The target is 3-dehydroquinate dehydratase from the archaeon *Pyrobaculum*, an enzyme of the shikimate pathway; the sequence shown may be only one of its domains.

Target: MQSHGVLICGAVPVRKPADVYRALEAPVTCLELRLDYLEAGLAEVRPALEQSAVRKTVIFTVRRREEGGTWRGSEEERASLYLRLLELNPHYVDVEAEASIAGGIL

The site combines two stretches of strand, Met1 to Ala11 and His91 to Ala97, with a greasy patch formed by Leu86, Ala102, Ile105 and Leu106. Charge surrounds it: acidic Glu32, Asp94 and Glu98, and basic Arg63.

The binder is a 70-residue minibinder.

Starting design, the first template: MRRPNEPPIIIFTFRRGLSPGEIEERKQRYRAEARRIRRERNIPVRLGFRPASPDESDISTSPIDEEVIR

Its strand 1 (residues 9 to 14) pairs with the target's 91–97 stretch, its strand 3 (from about residue 58) pairs with the target's first strand, and helix 1 lies against the greasy patch. In what follows, mutated residues belong to the binder and the residues they touch belong to the target. No binding was measured here: both the structures and the effects described come from a structure prediction model.

## Variant 1: positions 34, 50, 65 and 69

This variant combined Ala34→Ser, Arg50→Glu, Asp65→Leu and Ile69→Leu. In the template, Arg50 on strand 2 formed salt bridges with Glu32 and Asp94, though it also sat near the like-charged Arg63. Ala34 lightly met Leu106, Asp65 lightly met Ser3, and Ile69 had no lasting contact.

The variant ranked far worse, so the template stayed. The model could not place it reliably, leaving no new contacts to read. A likely contributor is Arg50→Glu, which sets a negative charge before two acids, but the mutations were not separated.

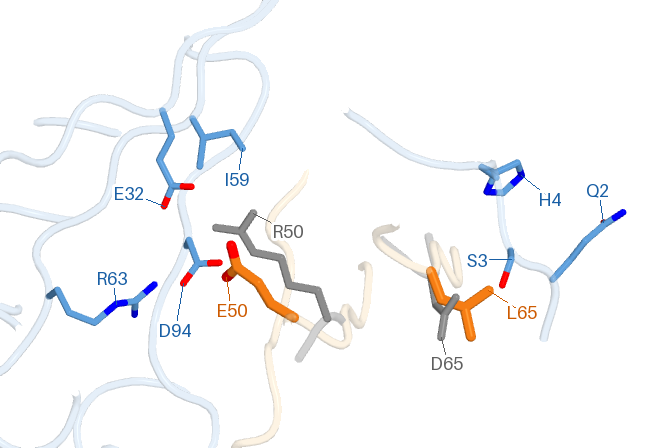
Close-up of Arg50→Glu and Asp65→Leu, laid onto the template's pose, with the old side chains gray, the new ones orange and target residues including Glu32, Arg63 and Asp94 blue. Here and below, any dashes link polar atoms that lie close in one sampled model; a bond that most other predictions lack is treated as absent in the text.

## Variant 2: positions 18, 41, 50 and 62

Here the mutations were Leu18→Ile, Arg41→Phe, Arg50→Gly and Ser62→Gly. Leu18 rested against Glu98, Arg41 on the helix hydrogen-bonded to the backbone of Leu106, Arg50 held its two salt bridges, and Ser62 lightly touched Val6 and Leu7.

Again the prediction put the variant far behind, and the template was kept. No dependable pose emerged. Glycine has no side chain with which to answer Glu32 and Asp94, which may account for part of the loss.

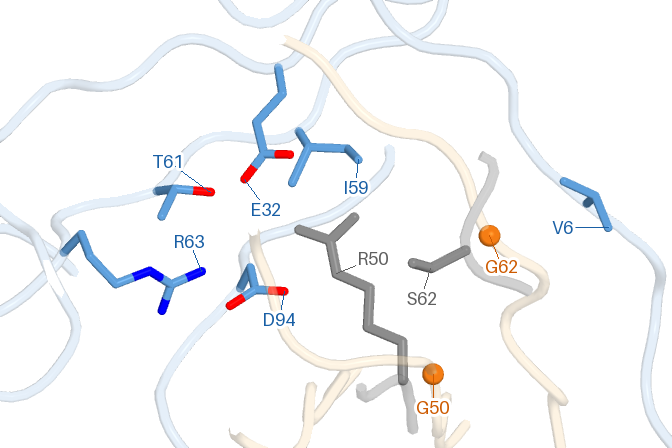
Close-up of Arg50→Gly and Ser62→Gly, laid onto the template's pose, with target residues including Val6, Glu32 and Asp94.

## Variant 3: positions 26, 33, 34 and 66

Arg26→Asn, Glu33→Ser and Ala34→Asn changed helix 1, and Glu66→Arg changed strand 3. Arg26 had a salt bridge with Glu98, Glu33 lay against Leu106, Ala34 grazed the same leucine, and Glu66 hydrogen-bonded to Tyr92.

Together they were predicted to be very harmful, and the template did not change. With no trustworthy pose, the contacts cannot say which mutation mattered most. Losing the positive charge opposite Glu98 is one plausible factor.

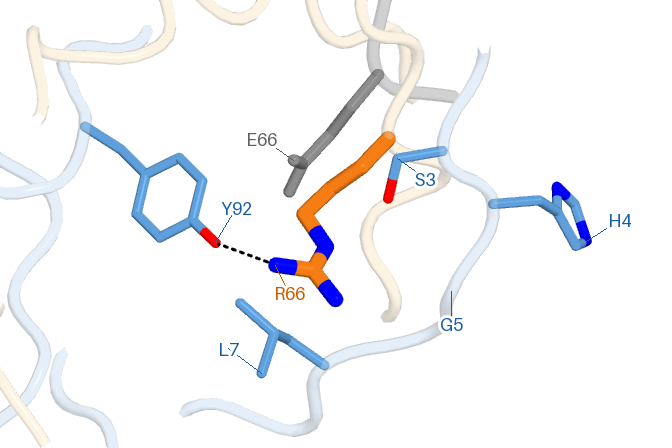
Close-up of Glu66→Arg, with target residues including Ser3, His4 and Tyr92.

## Variant 4: positions 2, 10 and 50

The mutations were Arg2→Glu, Ile10→Leu and Arg50→Glu. Arg2 hydrogen-bonded to the backbone of Asn89 and lay against His91. Ile10, on strand 1, filled a greasy spot between Val93, Ile105 and Leu106. Arg50 bridged Glu32 and Asp94.

This one also came out far behind, without a reliable pose, and the template was retained. Ile10→Leu keeps the side chain nonpolar, so the charge reversal at position 50 seems the likelier problem, though nothing here isolates it.

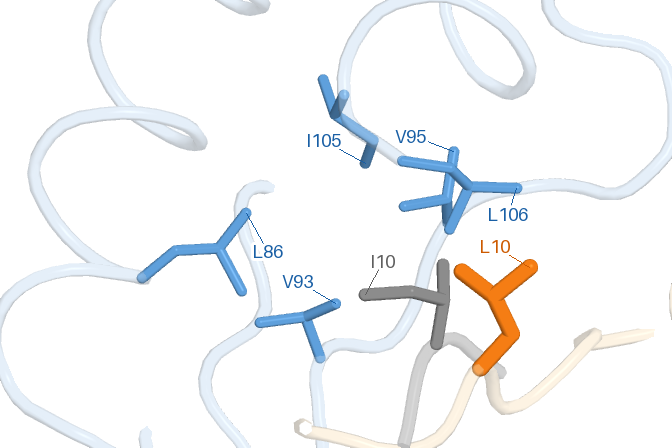
Close-up of Ile10→Leu, with target residues including Leu86, Val93, Ile105 and Leu106.

## Variant 5: positions 9, 31, 55 and 59

Ile9→Leu, Arg31→Lys, Asp55→Leu and Ile59→Gln were combined. Ile9 paired through its backbone with His91 and Val93 while its side chain met Tyr92. Arg31 had no steady contact, Asp55 grazed Gly68, and Ile59 grazed Ile8 and Cys9.

The variant ranked worse, and the template stood. Leu9 kept every contact of Ile9, while Leu55 and Gln59 pressed more firmly on Gly68 and Ile8. Elsewhere, Leu47 lost Leu106 and Glu66 lost its hydrogen bond to Tyr92. Those losses may matter, but their cause is unclear.

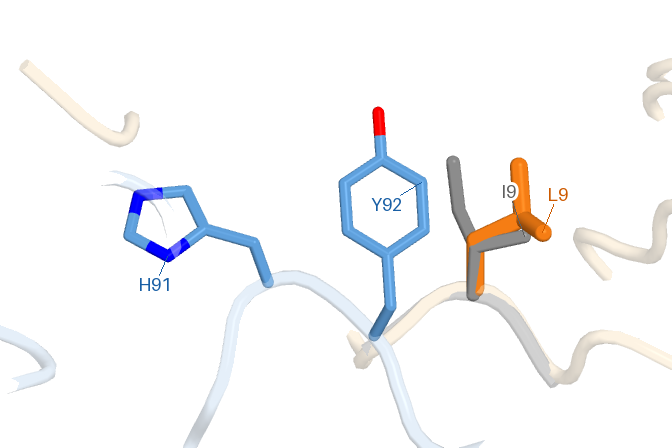
Close-up of Ile9→Leu, with target residues His91 and Tyr92.

## Variant 6: positions 3, 8, 10 and 37

The mutations were Arg3→Gln, Pro8→Lys, Ile10→Ala and Ile37→Val. Arg3 touched nothing steadily. Pro8 sat on Leu86 and Pro90, Ile10 on Val93, Ile105 and Leu106, and Ile37 on Leu106.

The modelled interaction became much weaker, so the template was unchanged. Lys8 lost its contacts, Ala10 and Val37 kept only slight ones, and the binder shifted in its pose, giving up backbone pairing at Ile9 and Asp58. Smaller side chains probably filled the greasy patch less well.

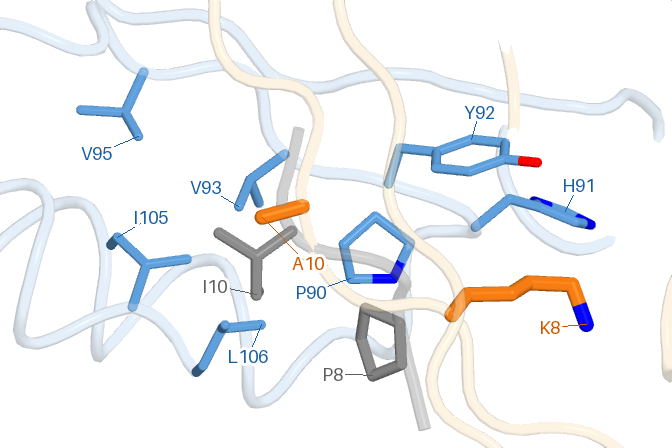
Close-up of Ile10→Ala and Pro8→Lys, with target residues including Pro90, Val93, Ile105 and Leu106.

## Variant 7: positions 14, 33 and 37

Phe14→Tyr, Glu33→Arg and Ile37→Phe were tested together. Phe14, at the end of strand 1, covered Ala97; Glu33 and Ile37, on helix 1, both met Leu106.

This variant came out behind, though not drastically, and was not carried forward. Arg33 reached Gly103 as well as Leu106, and Phe37 held on to Leu106, but Tyr14 had only a slight touch on Ala97. Leu47 also lost Leu106. Added size on the helix evidently did not compensate.

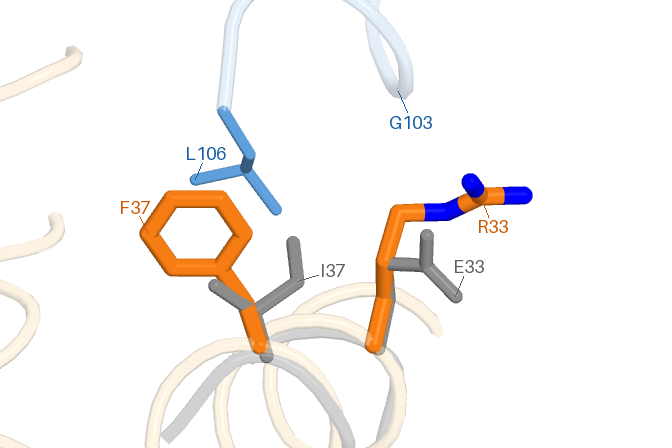
Close-up of Glu33→Arg and Ile37→Phe, with target residues Gly103 and Leu106.

## Variant 8: positions 12, 30, 34 and 66

The set was Phe12→Trp, Tyr30→Val, Ala34→Trp and Glu66→Asn. Phe12 was buried among Val95, Ala97, Ala102 and Leu106. Tyr30 hydrogen-bonded to the backbone of Ala97 and covered Ala97 and Ala102. Ala34 grazed Leu106, and Glu66 hydrogen-bonded to Tyr92.

It ranked far worse, leaving the template in place. Trp12 found Ser100 and Ile105 but lost Ala102, Trp34 met Leu106, and Val30 and Asn66 made only light contacts. Valine has no hydroxyl to replace tyrosine's hydrogen bond, a probable part of the cost.

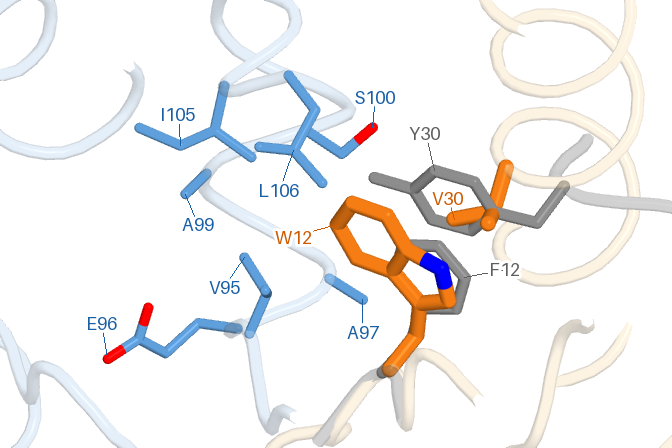
Close-up of Phe12→Trp and Tyr30→Val, with target residues including Val95, Ala97, Ser100 and Leu106.

## Variant 9: positions 55, 60 and 64

Asp55→Pro, Ser60→Thr and Ile64→Leu were made together. Asp55 grazed Gly68. On strand 3, Ser60 paired through its backbone with Cys9, and Ile64 did so with Gly5 while its side chain met Leu7.

The variant ranked better and became the new template, carrying all three mutations. Thr60 added a side-chain hydrogen bond to the backbone of Cys9, and Leu64 touched Tyr92 as well as Leu7. Pro55 had no steady contact. The extra nonpolar contact from Leu64 may have helped, but the credit belongs to the group.

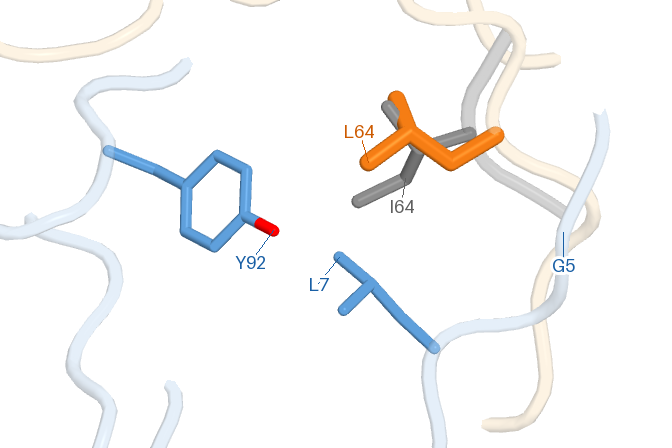
Close-up of Ile64→Leu, with target residues Gly5, Leu7 and Tyr92.

## Variant 10: positions 6, 14 and 67

Glu6→Tyr, Phe14→Tyr and Glu67→Tyr were added to the new template. Glu6 grazed Asn89, Phe14 covered Ala97, and Glu67 on strand 3 lay against Gln2.

The result was predicted to be very harmful, and the template held. Tyr6 changed little, Tyr14 lost Ala97, and Tyr67 only skimmed Met1 and Ser3. Next to it, Glu66 lost its backbone hydrogen bond with Ser3. The bulk of tyrosine at position 67 may have disturbed that edge.

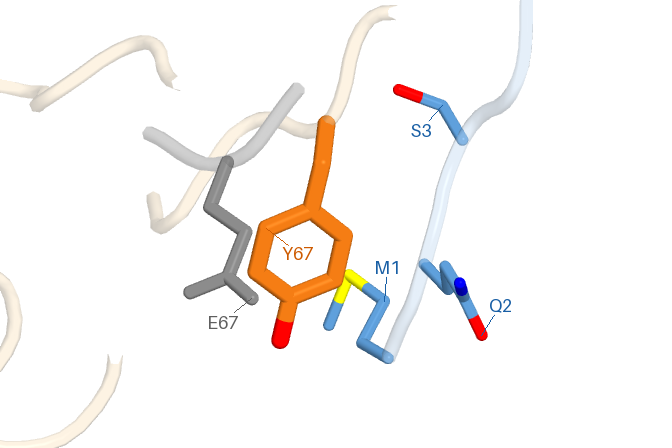
Close-up of Glu67→Tyr, with target residues Met1, Gln2 and Ser3.

## Variant 11: positions 14, 30, 58 and 63

The mutations were Phe14→Val, Tyr30→Trp, Asp58→Asn and Pro63→Val. Phe14 covered Ala97, Tyr30 held the backbone of Ala97 and covered Ala102, Asp58 paired through its backbone with Ala11, and Pro63 grazed Gly5 and Val6.

The variant fell behind the template, which was kept. Trp30 preserved the old contacts and added Gly103 and Leu106, and Asn58 kept its pairing. Val14, being smaller, only lightly met Ala97, a possible reason for the drop. More contact at position 30 did not rescue the set.

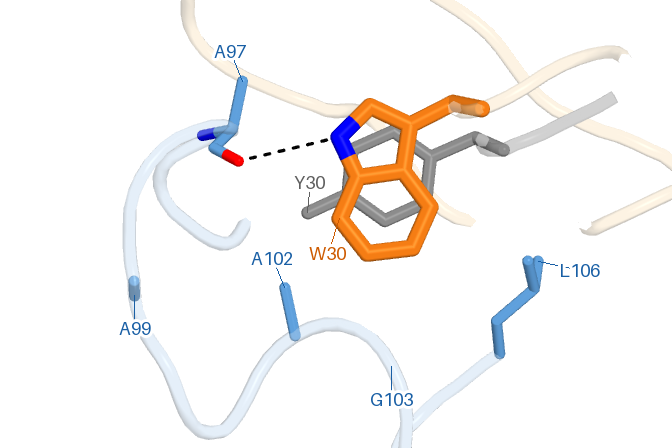
Close-up of Tyr30→Trp, with target residues including Ala97, Ala102, Gly103 and Leu106.

## Variant 12: positions 9, 12 and 18

Ile9→Gln, Phe12→Tyr and Leu18→Phe were combined. Ile9 paired with His91 and Val93 and touched Tyr92, Phe12 sat in its greasy pocket, and Leu18 leaned on Glu98.

In the prediction, the modelled interaction got weaker; the template was not replaced. Gln9 and Phe18 kept their predecessors' contacts, but Tyr12 lost Leu106. Its added hydroxyl is polar in a largely nonpolar setting, which may explain some of the loss.

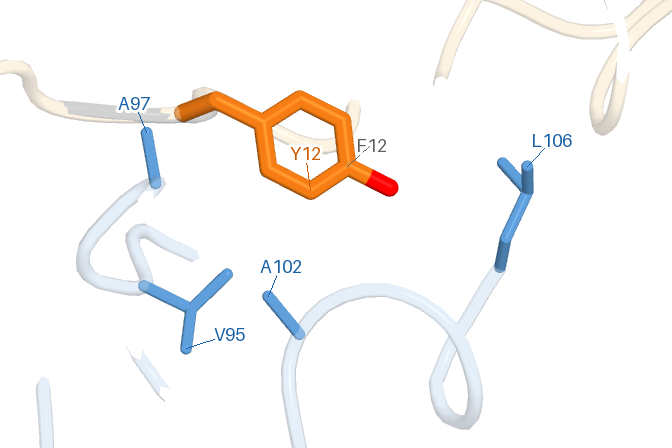
Close-up of Phe12→Tyr, with target residues Val95, Ala97, Ala102 and Leu106.

## Variant 13: positions 61, 62, 65 and 68

All four mutations fell on strand 3: Thr61→Glu, Ser62→Thr, Asp65→Glu and Val68→Thr. Thr61 touched Ile8, Ser62 and Val68 paired through their backbones with Leu7 and Met1, and Asp65 hydrogen-bonded to His4.

This variant came out ahead, and its four mutations joined the template. Glu61 met Val6 as well as Ile8, both backbone pairings survived, and Glu65 lay against His4 without the earlier hydrogen bond. These modest changes do not clearly explain the gain, and no single mutation can claim it.

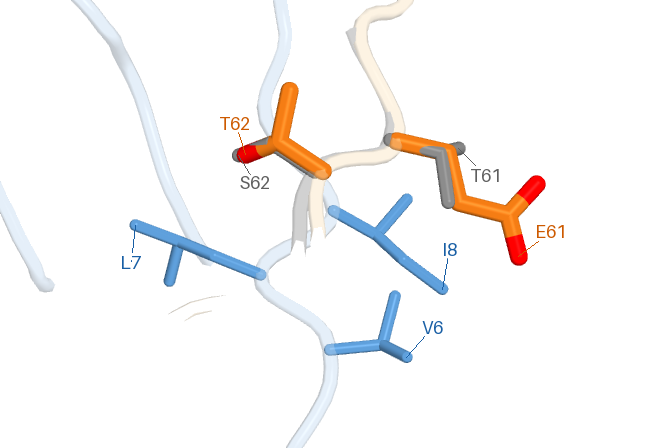
Close-up of Thr61→Glu and Ser62→Thr, with target residues Val6, Leu7 and Ile8.

## Variant 14: positions 13, 18, 34 and 60

Thr13→Gln, Leu18→Ile, Ala34→Glu and Thr60→Ala were tried on the updated template. Thr13 hydrogen-bonded to Asp94 and paired with Val95 and Ala97. Leu18 leaned on Glu98, Ala34 grazed Leu106, and Thr60 held Cys9 through both backbone and side chain.

The variant ranked far worse and was set aside. Gln13 kept its pairing but swapped Asp94 for Arg63, Ile18 weakened its hold on Glu98, and Glu34 lost Leu106. Ala60 kept only the backbone bond, since alanine has no polar side-chain group.

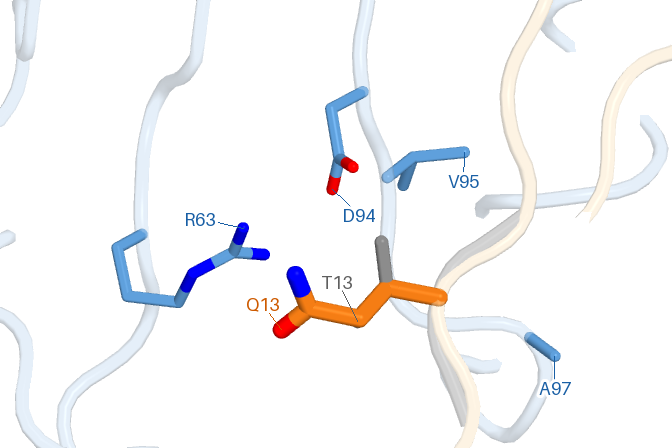
Close-up of Thr13→Gln, with target residues Arg63, Asp94, Val95 and Ala97.

## Variant 15: positions 1, 9 and 10

The mutations were Met1→Gln, Ile9→Glu and Ile10→Val. Met1 grazed Val54, Ile9 paired with His91 and Val93 beside Tyr92, and Ile10 touched Leu86, Val93, Ile105 and Leu106.

The ranking hardly moved, so the mutations look harmless together, and the template was kept. Glu9 retained all of Ile9's contacts, while the slightly smaller Val10 lost only Leu86. Staying nonpolar probably let Val10 do most of isoleucine's work.

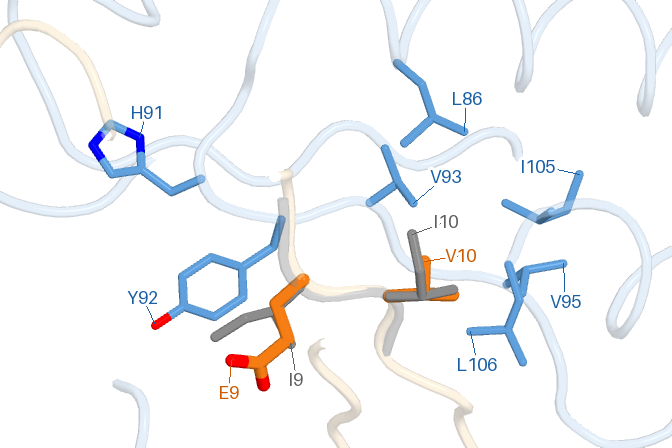
Close-up of Ile10→Val and Ile9→Glu, with target residues including Leu86, His91, Val93 and Ile105.

## Variant 16: positions 13, 33, 60 and 67

Thr13→Ser, Glu33→Ile, Thr60→Val and Glu67→Leu were combined. Thr13 hydrogen-bonded to Asp94, Glu33 met Leu106, Thr60 held Cys9 twice, and Glu67 hydrogen-bonded to Gln2.

The variant finished level with the template, which was retained. Ser13, still carrying a hydroxyl, kept the bond to Asp94. Ile33 stayed on Leu106, Val60 kept only its backbone bond, and Leu67 still touched Gln2 without hydrogen-bonding to it.

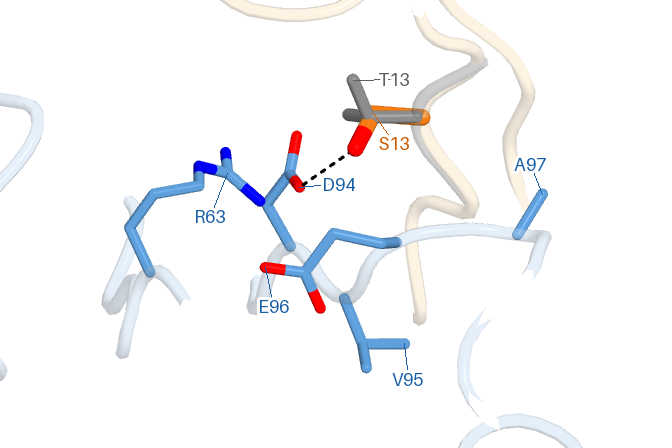
Close-up of Thr13→Ser, with target residues including Arg63, Asp94, Val95 and Ala97.

## Variant 17: positions 30, 50 and 64

This set was Tyr30→Thr, Arg50→Ser and Leu64→His. Tyr30 held the backbone of Ala97 and covered Ala102, Arg50 bridged Glu32 and Asp94, and Leu64 touched Leu7 and Tyr92.

It was predicted to be very harmful, and the template stayed. Thr30 only brushed Leu106, Ser50 made no steady contact, and His64 kept its backbone bond but lost both side-chain contacts. Serine's lack of positive charge probably left the two acids unanswered.

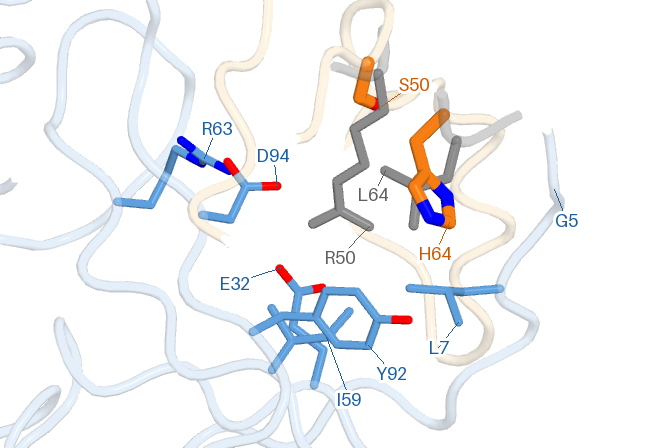
Close-up of Leu64→His and Arg50→Ser, with target residues including Leu7, Glu32, Tyr92 and Asp94.

## The final design

The best-ranked design was the template from variant 13. It differs from the start by Asp55→Pro, Ser60→Thr, Thr61→Glu, Ser62→Thr, Ile64→Leu, Asp65→Glu and Val68→Thr.

Final design: MRRPNEPPIIIFTFRRGLSPGEIEERKQRYRAEARRIRRERNIPVRLGFRPASPPESDITETPLEEETIR

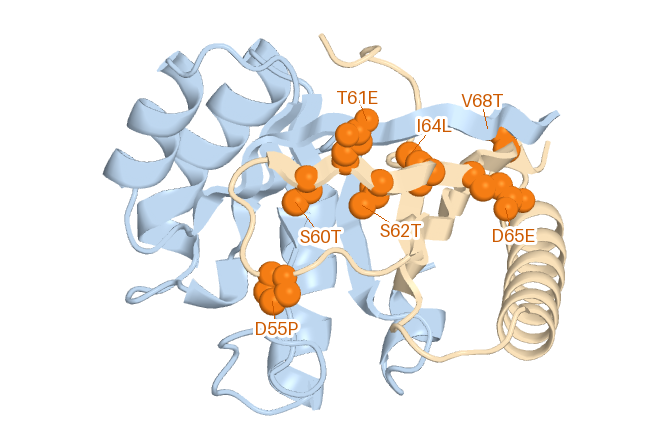
The whole final complex, with the target pale blue, the binder pale orange and the side chains that differ from the start shown as orange spheres.

## What this target wants from a binder

The predictions favor two binder strands paired with the target's strands, with the side chains between them matched to their surroundings. Since mutations always came in groups, these lessons are tendencies, not proofs.

Position 50 favors a positive charge facing Glu32 and Asp94. Glutamate, glycine and serine there all appeared in variants that ranked far worse. Position 10 favors a nonpolar side chain of fair size: valine was tolerated, whereas alanine and leucine fell in poor groups. Phenylalanine remains the best-supported choice at 12 and 14, and tyrosine at 30, where every replacement tried belonged to a losing set.

Position 13 suits a small hydroxyl side chain near Asp94, either threonine or serine. Position 9 is more forgiving, since its backbone pairing survived leucine, glutamine and glutamate. On strand 3, leucine at 64 suits Leu7 and Tyr92, while threonine at 60, 62 and 68 and glutamate at 61 and 65 came in with improved groups. Position 67 tolerated leucine, but tyrosine came with a large loss.

What to avoid, on this evidence, is removing or reversing the charge at 50, shrinking the side chain at 10, or giving up the Tyr30 contacts with Ala97 and Ala102. Extra bulk or extra contact alone is not a reliable guide.